Designing a minibinder against spermidine N(1)-acetyltransferase

The target is bacterial spermidine N(1)-acetyltransferase.

Target sequence: MEIRKIEPRDFVKVDQLENENWTLASTPHVMDSSAEKIIGKIMTGTTYFLAVENDEILGILDYGPRHKSEFGRHTVTFGIMTAQEARGKGVATTLINFFIDFAKKEGFKKITIQVMGSNPAALKLYNKLGFVEEGRLKKEFFIDGEYIDDCILAFYLDKSLM

Starting minibinder sequence: SRLYSLMKQVRTWLINLKGNAEAGIPVTDDQLDIIVQFLEDEGLAVVPKEEYSHEELLDLLVEIVTEAVPKLEKEVEEEEKQ

Folding the sequences together gives this model.
Amino acid sequence: MEIRKIEPRDFVKVDQLENENWTLASTPHVMDSSAEKIIGKIMTGTTYFLAVENDEILGILDYGPRHKSEFGRHTVTFGIMTAQEARGKGVATTLINFFIDFAKKEGFKKITIQVMGSNPAALKLYNKLGFVEEGRLKKEFFIDGEYIDDCILAFYLDKSLM
Amino acid sequence: SRLYSLMKQVRTWLINLKGNAEAGIPVTDDQLDIIVQFLEDEGLAVVPKEEYSHEELLDLLVEIVTEAVPKLEKEVEEEEKQ
């Protein structure tokens, strides 16, 4: 498994993975629409890392600044997605550990992410990787007839800030 | 034809990055690299990015894309005459 930066040839597959609810009713302008969306995200500060094996994209980590303000530039956030066929290969762990090392080298001080309180597997994984719950927004989502908390997790790249 | 519309948008993004750089918001390697790679993949330019500073590369990319837009416009106009 190799981790590399996104290239234009990846745009269609990355867009498909990011769209969890993609259907045949979605627009057929996949290549041009995918390029505009993804280049636009990169132009506004998003960076994409891909986990790849045998020319297949197994997972995506995209990161950017948590805040637009210069006063919050030391804090980054990320999203992560894994291909359904790549489950059980440790793709998420590999991407997150890579990102932690990358963010340290870039001089960032803090990573923050949001995880639904209804996802105990993700919460357990992040806790094992050294993330701690820093906040919780009670009943922030309404999904399938249930109100769900928004858990705010942090990883301190600079431990002196804990 | 969709390439023409996208290249106009890329021109706008590059001009905005140049304005950000002048305002002290640095352009990133990833922002420059994705445009360089996209231009090469579309056959619009080959850019030896290692020979340029970020400022020089950004200026060069603005120039390349600005020149490409009217050429793509002519291609769209000729296709519409068919």

All structures and binding effects here are model predictions, so experiments might tell a different story.

Round 1 makes the substitution Gln37Met in the binder's second helix, and it comes out far ahead of the starting design in the prediction. Glutamine rests against the target's Pro8, while methionine reaches both Pro8 and Glu7. Its flexible, nonpolar side chain probably suits the proline ring better than an amide does. Elsewhere, binder Phe38 picks up target Ala35, and binder Arg2 lets go of target His29. This design becomes the parent sequence, the best so far and the basis for comparison.

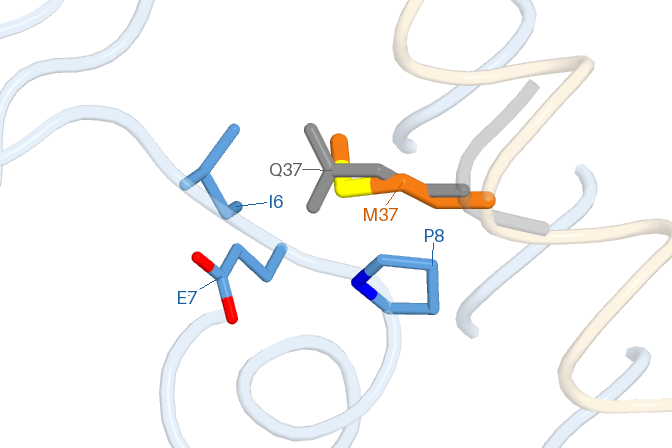
Gln37Met beside target Ile6, Glu7 and Pro8, with the old side chain in gray, the new one in orange and target residues in blue. In every panel, a dashed line is a polar contact in that particular model; the text counts only contacts that most of the models share.

Round 2 pairs Gln9Met with Trp13Phe in the first helix, a combination expected to reduce affinity sharply. Methionine settles against target Glu36, which glutamine only grazes, and Ile39. The smaller ring at position 13 keeps target Gly40 and Met43 but gives up Glu36 and Ile39. Binder Phe38 also loses target Ala35. Either substitution could be responsible, and neither is kept.

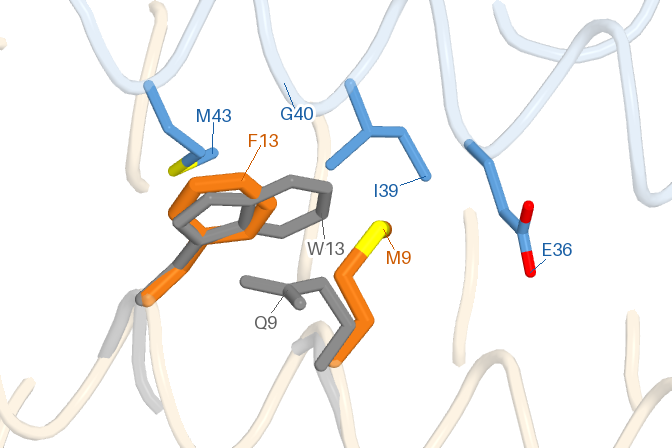
Gln9Met and Trp13Phe with target Glu36, Ile39, Gly40 and Met43.

Round 3 tries Asn16Phe, also in the first helix, and comes out behind in the prediction. Neither side chain makes lasting contact with the target, and the only change is a new contact between binder Ile34 and target Ile6. The contacts do not explain the setback, and Asn16 stays.

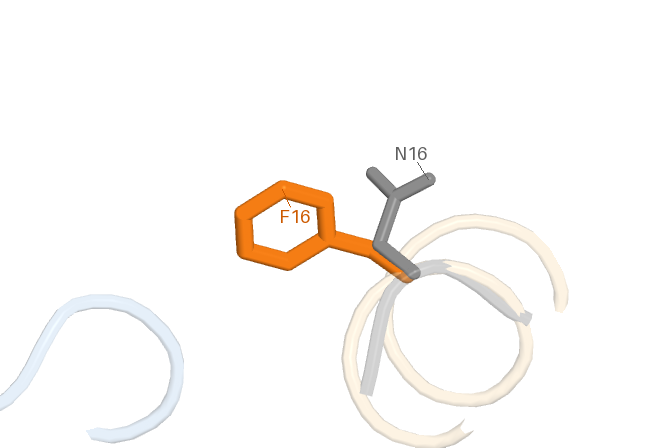
Asn16Phe, with no target residue near enough to draw.

In round 4, Leu14Asn is expected to enhance affinity. Position 14, in the first helix, has no stable contact with the target before or after, but the binder shifts its pose. Its Lys8 now meets target Glu36, and its Gln9 meets Ala35 and Ile39. Meanwhile, binder Leu6 leaves Glu36, and Trp13 leaves Glu36 and Gly40. The benefit is presumably indirect, arising from how the helix sits on the target. Asn14 joins Met37 in the parent sequence.

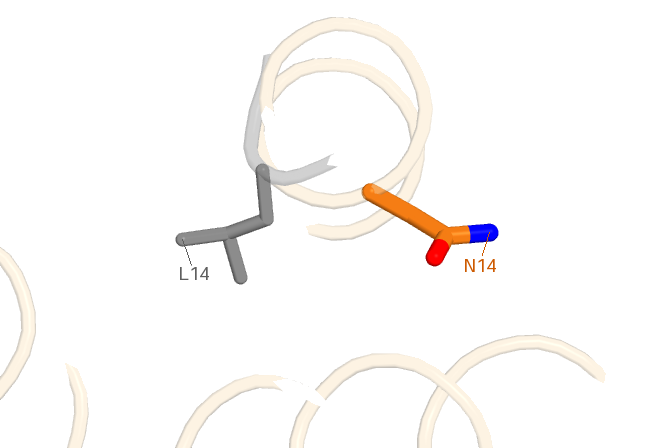
Leu14Asn, with the old binder laid onto the new pose and no target residue near enough to draw.

Round 5 brings Gln9Phe, which falls far behind the parent sequence in the prediction. Glutamine lies against target Ala35 and Ile39, but phenylalanine retains only Ile39, and binder Leu17 loses target Met43. A rigid ring may fit this spot less well than a slender polar side chain. Binder Lys8 does gain a salt bridge to target Glu36, but the design is dropped.

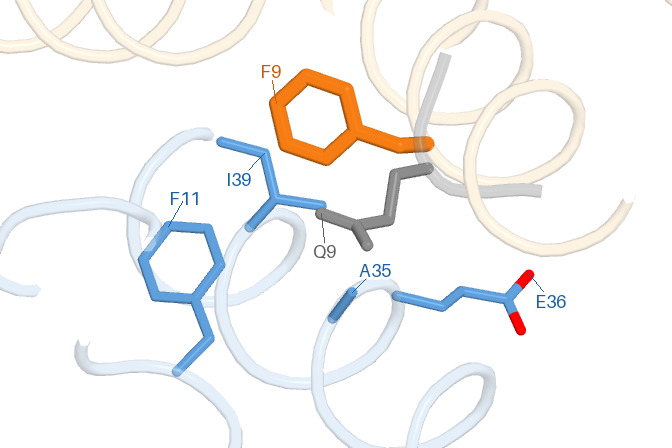
Gln9Phe with target Phe11, Ala35, Glu36 and Ile39.

Round 6 combines Thr12Leu and Asn20Ile in the first helix, and the expected result is a large reduction in affinity. Leucine touches the same target residues as threonine, Glu36 and Ile39. Asn20 hydrogen bonds to the backbone of target Met43, which isoleucine's side chain cannot do, and the replacement hardly reaches that residue. Binder Val27 also loses Met43, though Ile35 gains it. The missing hydrogen bond is a plausible cost, but the leucine may contribute too. The parent sequence stands.

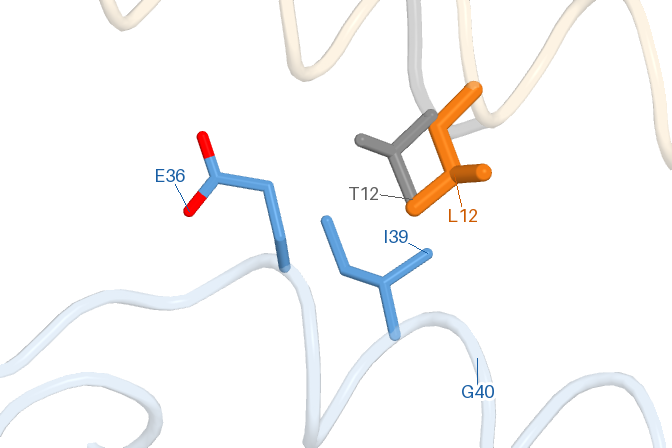
Thr12Leu with target Glu36, Ile39 and Gly40.

With Gln9Gly and Thr12Tyr, round 7 lands well behind in the prediction. Glycine has no side chain to offer, so position 9 loses target Ala35 and only brushes Ile39. Glycine also tends to destabilize helices. Tyrosine, for all its bulk, meets the same Glu36 and Ile39 as threonine. Binder Lys8 trades its packing against target Glu36 for a salt bridge. The effects cannot be separated, and both substitutions are discarded.

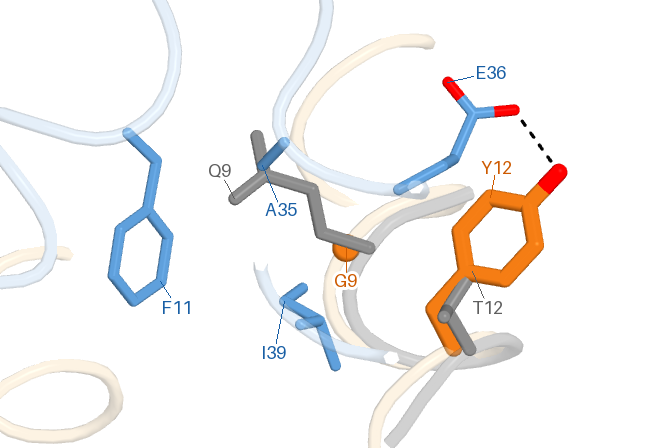
Gln9Gly and Thr12Tyr with target Phe11, Ala35, Glu36 and Ile39.

Round 8 introduces Asn20Leu and Met37Arg, together expected to reduce affinity greatly. Arginine stays against target Pro8 and forms a salt bridge with Glu7, while leucine replaces the hydrogen bond to target Met43's backbone with nonpolar contact. Binder Ile34 and Ile35 also gain target Phe11 and Met43, respectively. As in round 6, losing the Asn20 hydrogen bond accompanies a large setback, though again alongside another substitution. Neither change carries forward.

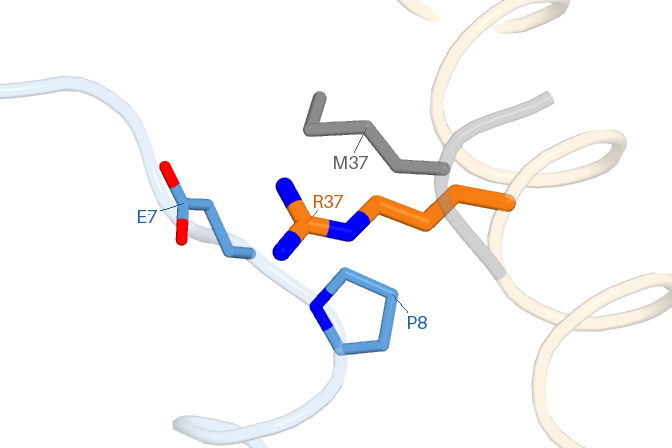
Met37Arg with target Glu7 and Pro8.

Round 9 tests Ile34Phe in the second helix, and the prediction puts it behind the parent sequence. Isoleucine touches target Pro8 and Ile42, and phenylalanine extends this to Ile6, Glu7 and Phe11. However, binder Trp13 loses its own contact with target Phe11. The ring may take up space at its neighbor's expense, which would explain why a broader footprint does not help. Ile34 remains.

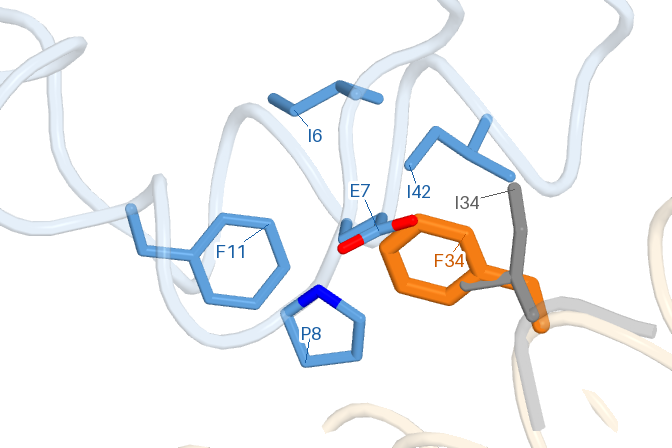
Ile34Phe among target Ile6, Glu7, Pro8, Phe11 and Ile42.

Round 10 makes Leu17Gln in the first helix, and affinity is expected to drop steeply. Leucine sits against target Met43, whereas glutamine makes only glancing contact, and binder Val27 loses Met43 as well. The methionine probably needs a snug nonpolar partner here. The salt bridge between binder Lys8 and target Glu36 reappears without rescuing the design, so Leu17 is kept.

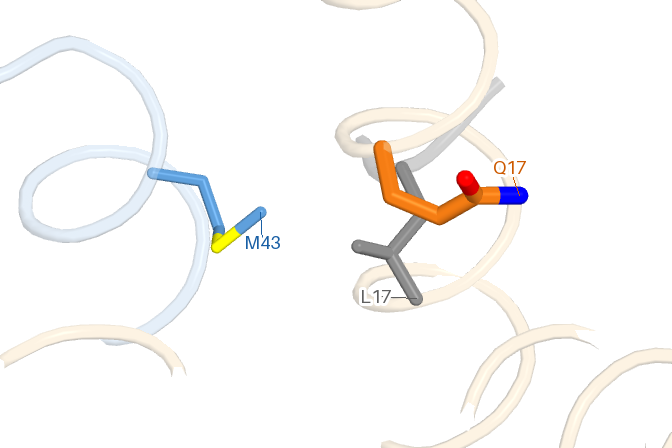
Leu17Gln beside target Met43.

In round 11, Leu17Tyr and Phe38Leu come out behind in the prediction. Tyrosine, like glutamine, scarcely meets target Met43, suggesting that leucine's shape matters as well as its nonpolar character. Leucine at position 38, in the second helix, preserves the contact with target Pro8. Binder Trp13 loses target Phe11 and Ile39, and Val27 loses Met43, despite gains for binder Asp30, Gln31 and Ile34. Neither substitution can be judged alone, and the parent sequence is unchanged.

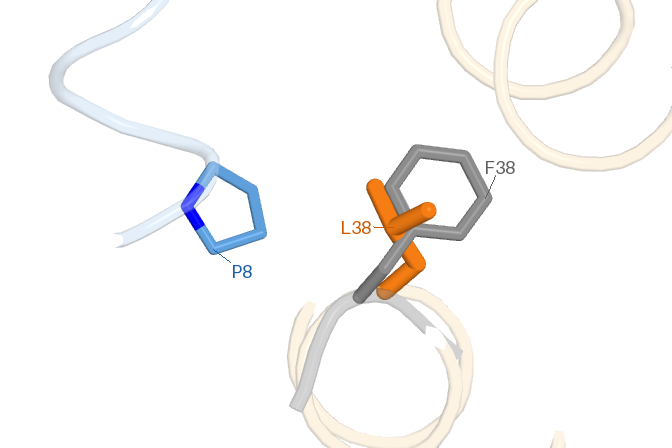
Phe38Leu beside target Pro8.

Round 12 couples Asn16Ile with Met37Arg and trails by a wide margin in the prediction. In the current pose Asn16 touches target Met43, and isoleucine adds Ile39. Yet binder Leu17 loses Met43, Asn20 loses its hydrogen bond to that residue's backbone, and Trp13 loses target Phe11. Arginine keeps methionine's contacts and again pairs with target Glu7, but here it also lies near the target's positively charged Arg9. Repulsion there and disruption around Met43 could both play a part. The pair is set aside.

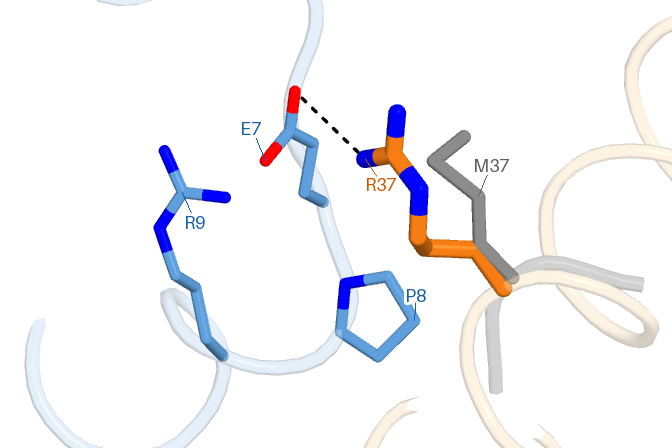
Met37Arg with target Glu7, Pro8 and Arg9.

Round 13 makes Gln9Glu and Trp13Phe, which together are expected to enhance affinity. Glutamate, close to glutamine in shape, keeps target Ala35 and Ile39. Phenylalanine holds target Ile39 and Met43 while releasing Phe11. Binder Lys8 forms its salt bridge with target Glu36, and around target Met43, binder Gln31 gains a backbone hydrogen bond and Ile35 gains packing. Binder Val27 loses Met43, and Ile34 loses target Pro8 and Ile42.

Trp13Phe also appears in round 2, with a different partner and before Leu14Asn shifts the pose, so its value may depend on context. Neither substitution earns the credit alone, and both enter the parent sequence.

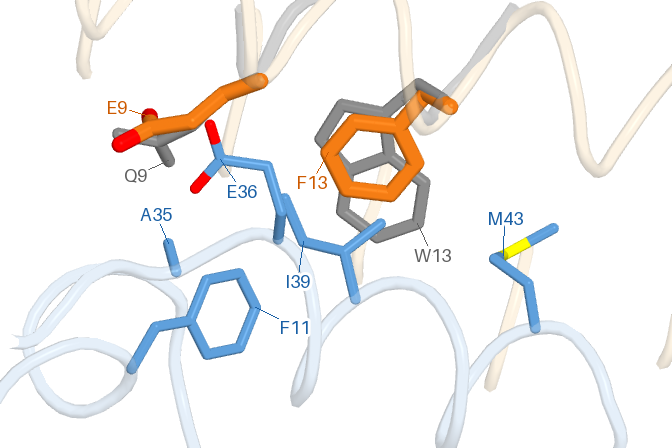
Gln9Glu and Trp13Phe with target Phe11, Ala35, Glu36, Ile39 and Met43.

Round 14 turns to Asp30Leu in the second helix, and it comes out far behind in the prediction. Aspartate forms a salt bridge with Lys5, on a strand of the target, and uncharged leucine cannot replace it. The variant has no reliably predicted position on the target, so its contacts are unknown. The charge pair likely helps anchor the binder, and Asp30 stays.

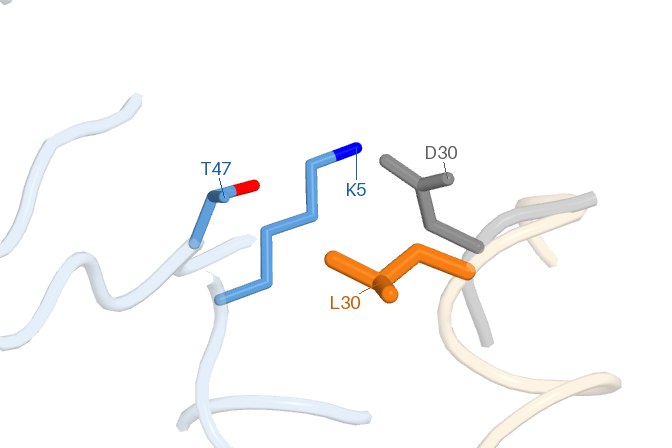
Asp30Leu near target Lys5 and Thr47, with the variant laid onto the earlier design's pose.

Round 15 joins Asn16His with Gln31Leu, and a large loss of affinity is expected. Histidine keeps target Met43 and adds Gly40. In the second helix, leucine still touches Met43 but cannot make glutamine's hydrogen bonds to the backbone of target Ile42 and Met43. Binder Ile35 loses Met43 too. Leaving those backbone groups without their partner is a likely cost, although the histidine may share the blame. Both substitutions are dropped.

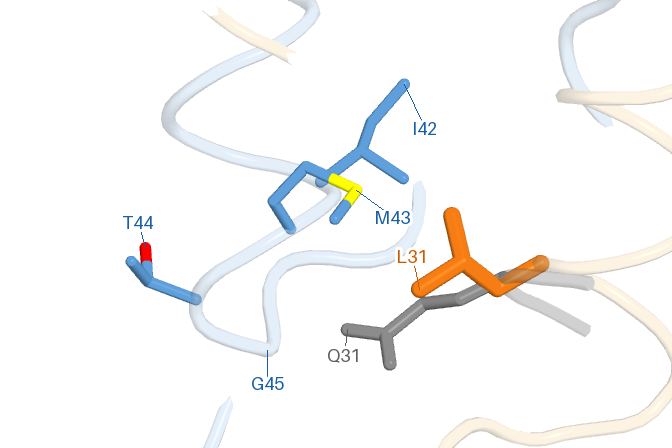
Gln31Leu with target Ile42, Met43, Thr44 and Gly45.

The best design overall is the one from round 13, carrying Gln9Glu, Trp13Phe, Leu14Asn and Gln37Met. It comes out far ahead of the starting design in the prediction, and its interface is modelled with confidence.

Final minibinder sequence: SRLYSLMKEVRTFNINLKGNAEAGIPVTDDQLDIIVMFLEDEGLAVVPKEEYSHEELLDLLVEIVTEAVPKLEKEVEEEEKQ

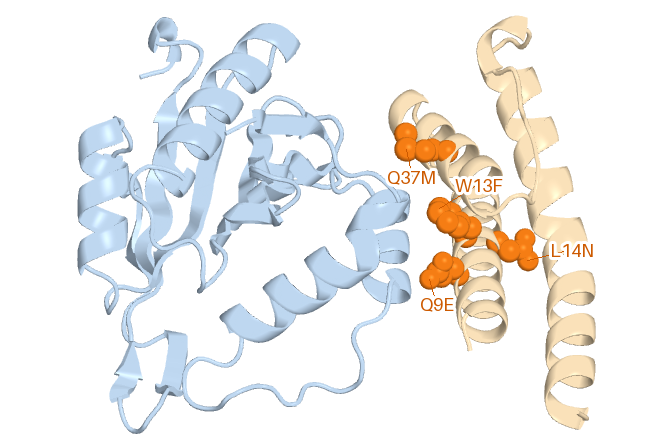
The whole final complex, with the target in pale blue, the binder in pale orange and side chains that differ from the start as orange spheres.

For this target, the predictions favor a binder that surrounds Met43 with both nonpolar and polar side chains. Binder Phe13, Leu17 and Ile35 supply the nonpolar contact, with Asn16 alongside, while Asn20 and Gln31 hydrogen bond to the target backbone at Ile42 and Met43. Along the same target helix, they favor glutamine or glutamate at binder position 9 against Ala35 and Ile39, and a small threonine at position 12 against Glu36 and Ile39. Binder Lys8 pairs with target Glu36, though that bridge also occurs in designs that fall behind.

Near the target's N-terminus, the predictions favor a negative charge at binder position 30 facing Lys5, methionine at 37 over Glu7 and Pro8, and isoleucine at 34 by Ile6, with Phe38 retained against Pro8. Away from the interface, they prefer asparagine to leucine at position 14.

They disfavor removing the charge at binder position 30, glutamine at 17, and phenylalanine at 9, 16 or 34. Larger residues at 12, arginine at 37 and nonpolar replacements for Asn20 or Gln31 also look unpromising, though these are only tested in pairs. Extra contacts often fail to improve predicted affinity, especially when they come at the cost of a hydrogen bond or a neighbor's fit.